# A helical minibinder for a Thermaceae peptidylprolyl isomerase

The target is a peptidylprolyl isomerase from the Thermaceae, or possibly one domain of it. Such enzymes speed the cis–trans interconversion of peptide bonds preceding proline.

Target sequence: MQIKSYQVIRFEYQLIIDGQVVDRSPEGHPLTILTHFAPNLPAGLEHALLGKQPGAYRVVLPPEAAYGPYDPTKRVVVPRGDLPEEPRLGGAFTAEGVDGQALLYRVVAVEGDSVTLEANHPWAGKTLEYRVVIHAVRPAEKEEVAHGHVHGEGGVVHSPRPE

The starting binder has 90 residues and three helices.

Starting design: QSEDEFERLLELLRRHIAMMIAFFREFREINDDEDEIEELQEILMEVIEAYRKLFRNYFQGNLDADDFRRYFRLMRRFLRFIFIHKKIRQ

All structures and outcomes here are computed predictions, and none comes from an experiment.

The site spans several parts of the target: a loop from H36 to P42, a strand surface around A92 and L104, a loop from A119 to W123, a short helix containing A146, and the C-terminal tail. Each candidate carries a mutation in the binder and is compared with the template, the best design up to that point.

## Helix 2 beside the target's F37 and A146

R52S is predicted to weaken binding. The binder's R52, in helix 2, lies against target F37, H158 and S159, hydrogen-bonding to the F37 backbone and to both of the others. The serine candidate yields no reliable pose, so its contacts are unknown, but serine is probably too short to span this gap.

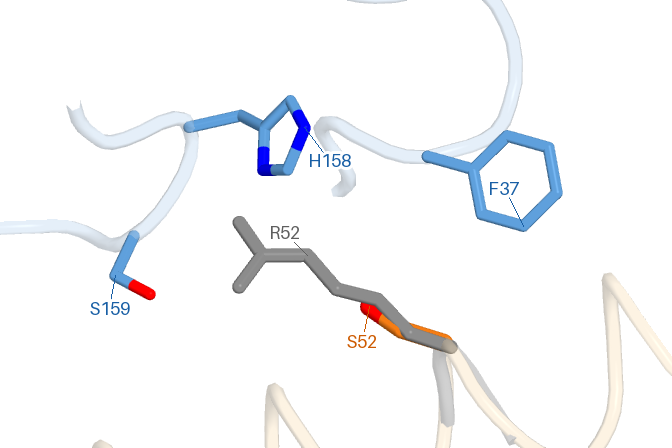
R52S near target F37, H158 and S159, with the variant laid onto the earlier pose, the old side chain gray, the new one orange and target residues blue. These views use one predicted model apiece and draw its polar contacts as dashes; some don't hold up in repeat predictions, and the text doesn't count them.

R56N leaves predicted affinity essentially unchanged. One turn along the helix, arginine rests against target A146 and H147 and hydrogen-bonds to the H147 backbone. Asparagine bonds to the A146 backbone instead, while a few contacts elsewhere lapse. One backbone partner seems able to replace another, and the template keeps R56.

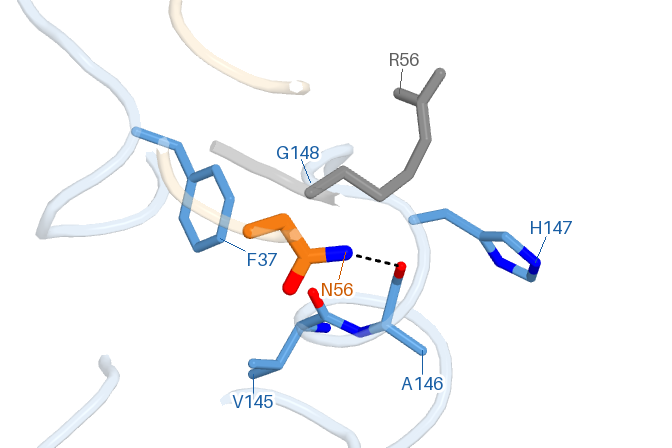
R56N beside target A146, H147 and G148.

## The binding face of helix 1

With R14W, predicted affinity falls sharply. Binder R14 hydrogen-bonds to the backbones of target A38 and L41, touches P39 and forms a salt bridge with E46. No dependable pose emerges with tryptophan. A rigid, neutral ring is unlikely to replace a guanidinium group that can serve backbone carbonyls and a carboxylate at once.

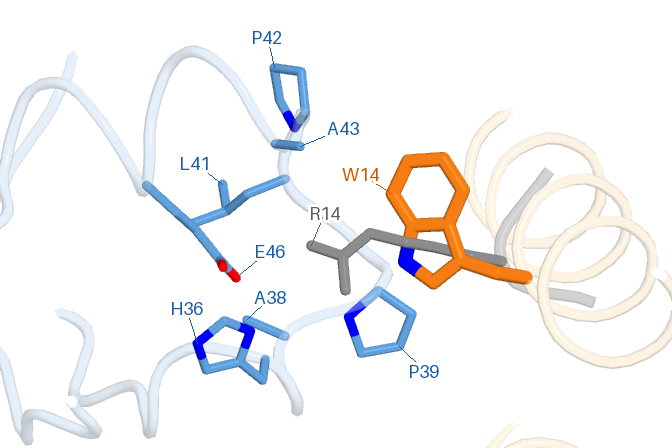
R14W among target A38, P39, L41 and E46.

M19W ranks far lower than the template. The binder's methionine nestles among target L104, A119, N120 and H121, where a slender, flexible chain can adapt to its surroundings. The model cannot place the tryptophan candidate with confidence, plausibly because the indole is too bulky for this recess.

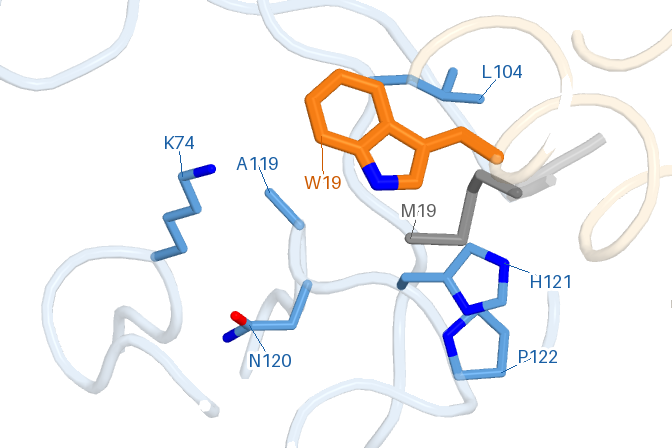
M19W with target L104, A119, N120 and H121.

R25A is computed to be strongly unfavorable. In the template, binder R25 makes a salt bridge with target D23. Alanine has neither the charge nor the reach for this, and either loss could matter, although the candidate's pose is too uncertain to tell.

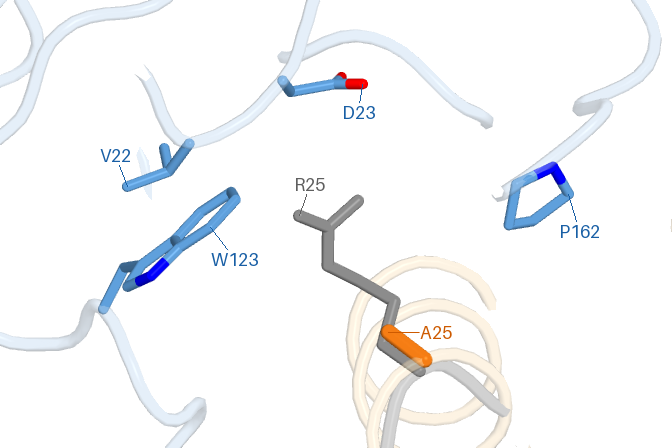
R25A near target D23 and W123, with the variant laid onto the earlier pose.

A22Q is predicted to weaken binding greatly. The methyl group of binder A22 sits against target H121 and P122. With glutamine the complex has no well-defined arrangement, which suggests that the helix approaches this loop too closely to admit a long, polar side chain. The starting design remains the template.

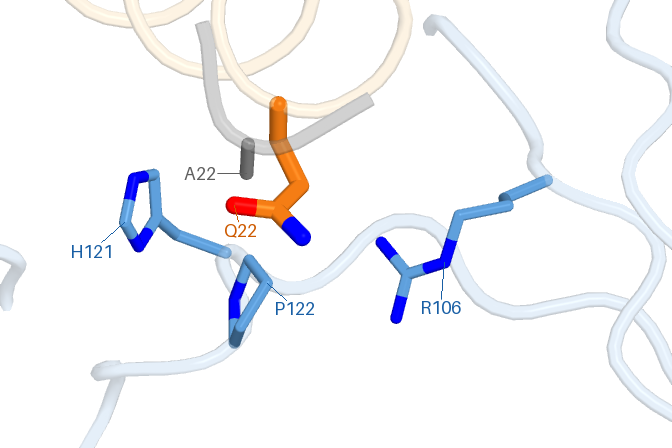
A22Q facing target H121 and P122.

## Side chains near the target's tail

M45I ranks worse. Binder M45, in helix 2, only grazes target S159, P160 and R161, and the isoleucine candidate has no trustworthy pose. Such light contacts do not explain the result, though branching close to the backbone may fit here less easily than an unbranched chain.

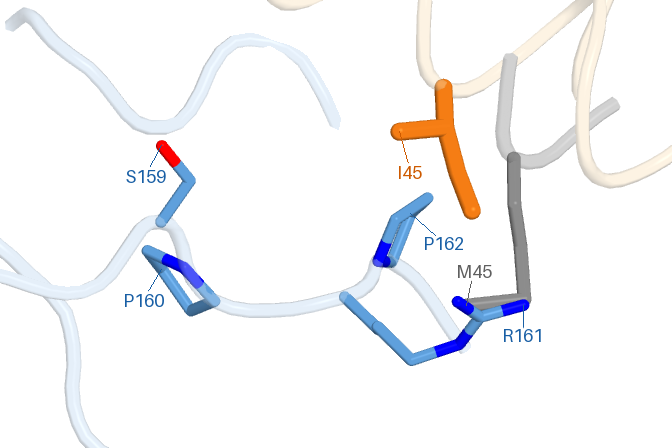
M45I alongside target S159, P160 and R161.

R52Q is predicted to strengthen binding, and it becomes the template. Glutamine retains arginine's hydrogen bonds to the target's F37 backbone and to S159, but gives up H158; binder F55 also loses touch with target M1. Taken with R52S, this suggests that the position needs a hydrogen-bonding group with enough reach and can do without a charge. The contacts alone do not show why glutamine outranks arginine.

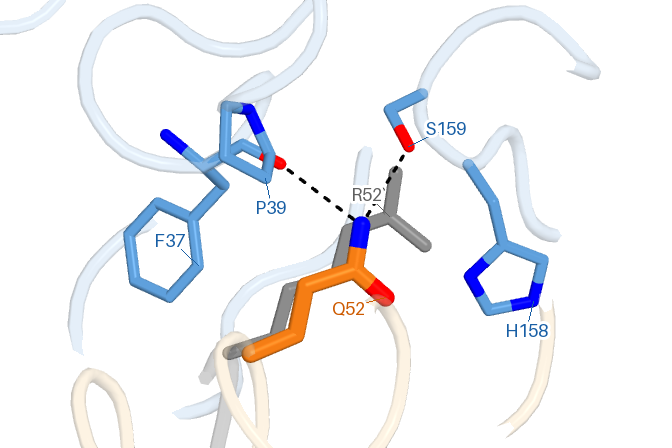
R52Q with target F37, H158 and S159.

R25E lowers predicted affinity. In the current template, R25 of helix 1 lies against target W123. Glutamate instead forms a salt bridge with target R161, while binder Q41 loses its hydrogen bond to that residue and binder R28 and L44 lose contacts with the tail. The new ion pair may come at the expense of existing interactions. Like alanine, glutamate lacks the long, positive chain that appears to suit the surface around target D23 and W123.

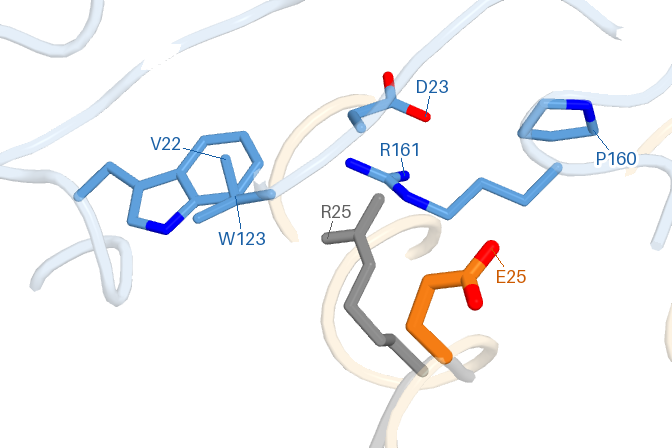
R25E among target D23, W123 and R161.

## Nonpolar contacts across the helices

L79A is computed to be unfavorable. From helix 3, leucine covers target A92, F93 and L104. Alanine still meets the first two but no longer reaches L104. Binder H16 also parts from L104, and binder F83 from target R88. Despite some new contacts elsewhere, the shorter side chain probably leaves this hydrophobic patch underfilled.

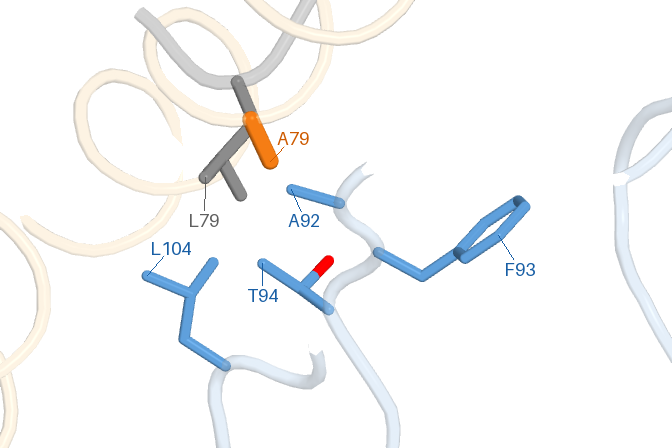
L79A over target A92, F93 and L104.

F55V ranks higher and joins Q52 in the template. The phenylalanine in helix 2 touches target Y6, H36 and F37, whereas valine touches only F37. Its neighbors in the binder gain, however: Y51 hydrogen-bonds to the target's H36 backbone, R56 reaches F37 and Y58 meets M1, although M75 loses target T94. A smaller hydrophobic group may let the helix seat better as a whole.

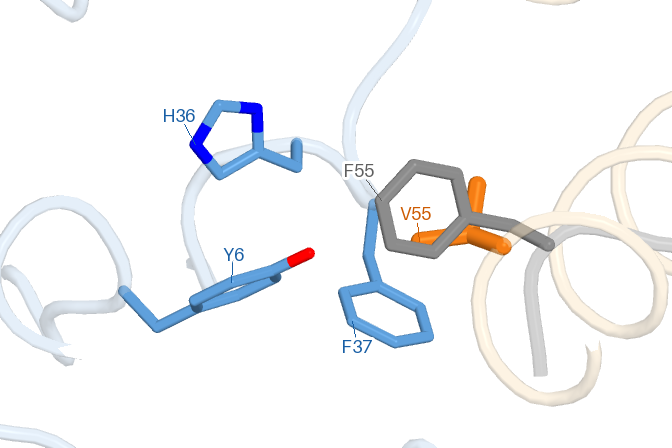
F55V beside target Y6, H36 and F37.

A18V is predicted to weaken binding. Alanine in helix 1 touches target Y67, and valine adds H121. Yet binder M19 loses target A119, and binder Y51 loses its bond to the H36 backbone. As at position 22, extra bulk seems to disturb a close fit, even though the mutated residue itself touches more of the target.

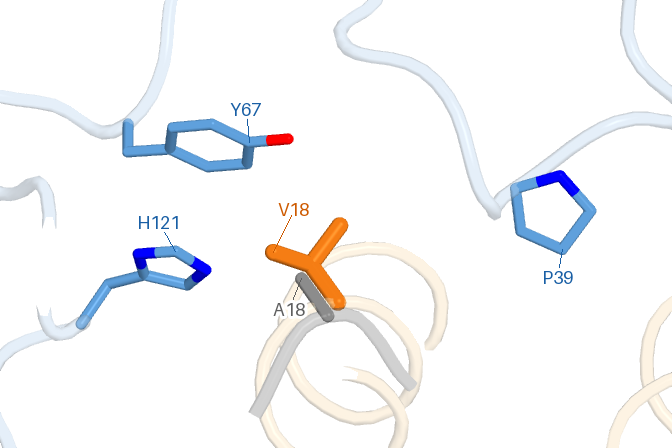
A18V facing target Y67 and H121.

V55S ranks lower. Serine in helix 2 still contacts target F37, but offers the aromatic ring a polar hydroxyl and less nonpolar surface. Some contacts appear elsewhere, while binder I21, Q41 and L44 all lose interactions with target P162. The advantage of valine therefore seems to lie in being both compact and hydrophobic, and V55 stays.

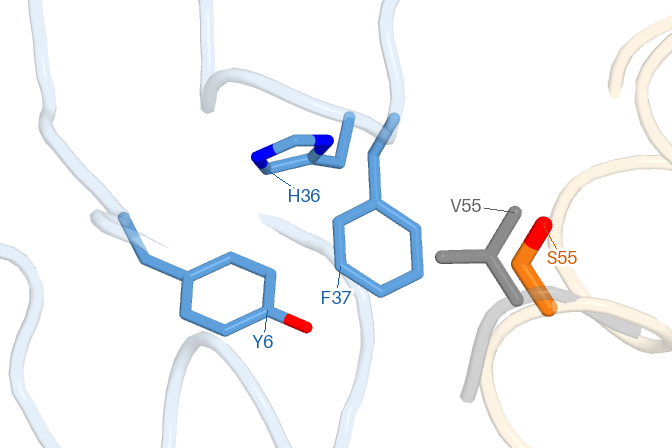
V55S next to target F37 and H36.

## The rim of the interface

With E7H, predicted affinity falls. Early in helix 1, glutamate lies against target M1 and hydrogen-bonds to its backbone. Histidine loses both interactions and merely brushes target Q2 and Y6. A flexible carboxylate is probably the better partner for the amino end of this target chain.

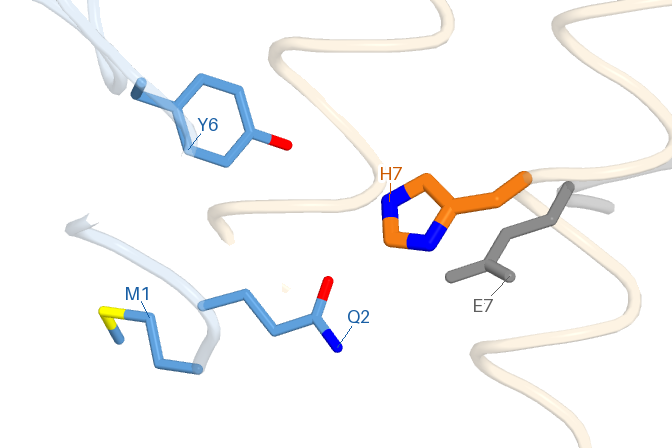
E7H near target M1, Q2 and Y6.

K86Y is computed to be favorable and is carried into the template. In the loop after helix 3, lysine contacts target G90; tyrosine keeps that contact and extends to L89. Glycine leaves the backbone exposed, so a flat ring can plausibly lie over it while sharing nonpolar surface with the neighboring leucine.

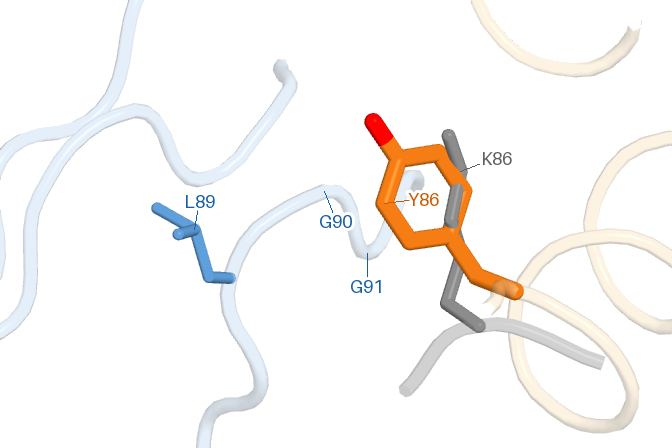
K86Y beside target L89 and G90.

E34P ranks about level with the template and is not kept. Neither residue makes a lasting contact with the target. Proline often disrupts helices, but this position lies at the start of helix 2, where it is usually tolerated.

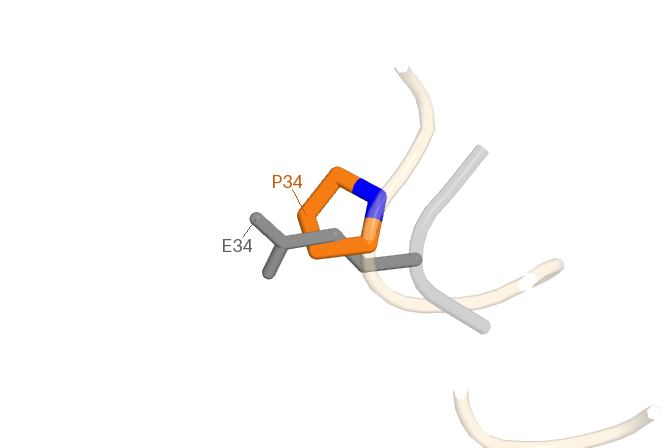
E34P, with no target residue close enough to be drawn.

M45Q makes little difference to predicted affinity. Methionine in helix 2 now rests against target R161, while glutamine only skims the tail from S159 to P162, and binder E7 gains a hydrogen bond to the target's M1 backbone. Unlike isoleucine, glutamine resembles methionine in length and flexibility, so shape may matter more than polarity here. The template retains M45.

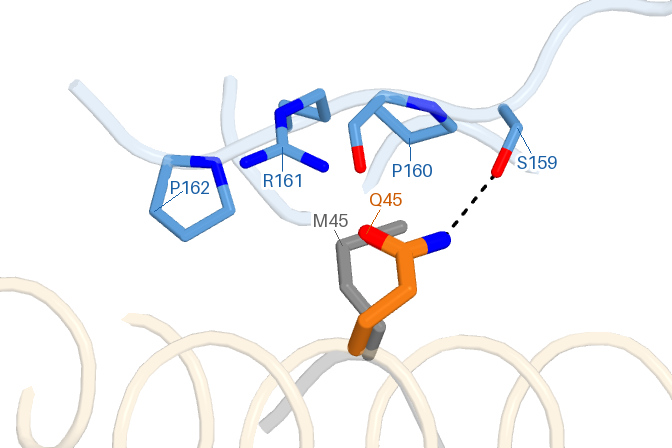
M45Q alongside target S159 through P162.

E26Q ranks far worse. In the template, the glutamate in helix 1 has only a glancing contact with target R106. Glutamine lies against that arginine, but the binder shifts: I30, I82 and Y86 find new contacts, while H16 and M19 leave target L104 and H16 loses its bond to the target's A102 backbone. E26 forms a salt bridge with R106 in the starting design, so its charge may help position the helix even without a steady contact.

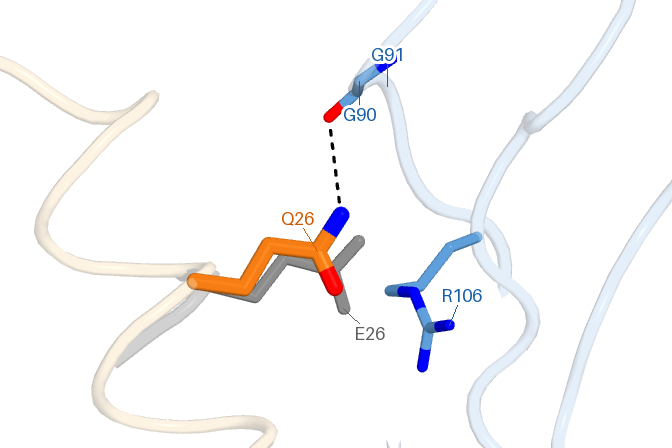
E26Q near target R106, G90 and G91, with the old binder laid onto the new pose.

## The resulting complex

The best design carries R52Q+F55V+K86Y. It ranks far better than the starting design, and its interface is predicted with confidence.

Final design: QSEDEFERLLELLRRHIAMMIAFFREFREINDDEDEIEELQEILMEVIEAYQKLVRNYFQGNLDADDFRRYFRLMRRFLRFIFIHYKIRQ

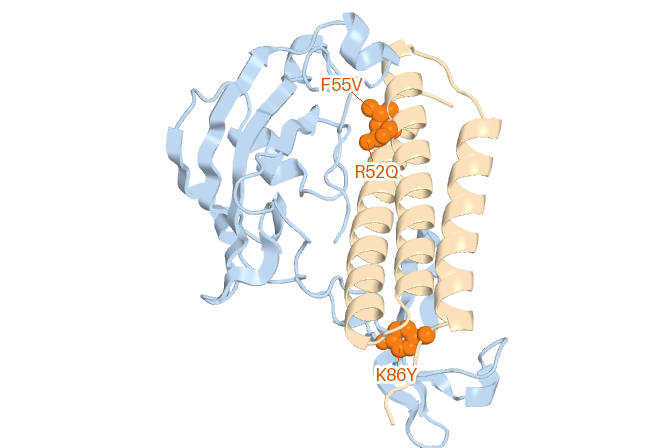
The whole final complex, with the target pale blue, the binder pale orange and the side chains that differ from the start shown as orange spheres.

## What this target wants from a binder

On helix 1, the predictions favor arginine at position 14, facing the target's A38–L41 backbone and E46, and at position 25, near target D23 and W123. They favor glutamate at position 26, near target R106, and at position 7, near target M1. Between these charges the fit appears tight, with alanine preferred at positions 18 and 22 and a flexible methionine at 19.

On helix 2, the target's F37 region is best served in these predictions by glutamine at position 52, which reaches the backbone, and a compact hydrophobic valine at 55. Leucine at binder position 79 covers target F93 and L104, and tyrosine at 86 suits target L89 and G90. Binder positions 34, 45 and 56 tolerate the proline, glutamine and asparagine tried there, respectively. Other modelled contacts, such as binder F23 with target L104 and binder F59 with target Y6, remain untested by mutation.

The predictions disfavor added bulk at binder positions 18, 19 and 22, loss of charge at 14, 25 and 26, histidine at 7, isoleucine at 45, serine at 52 or 55, and alanine at 79. A new contact is best judged by its effect on the whole interface, since a local gain can accompany losses elsewhere.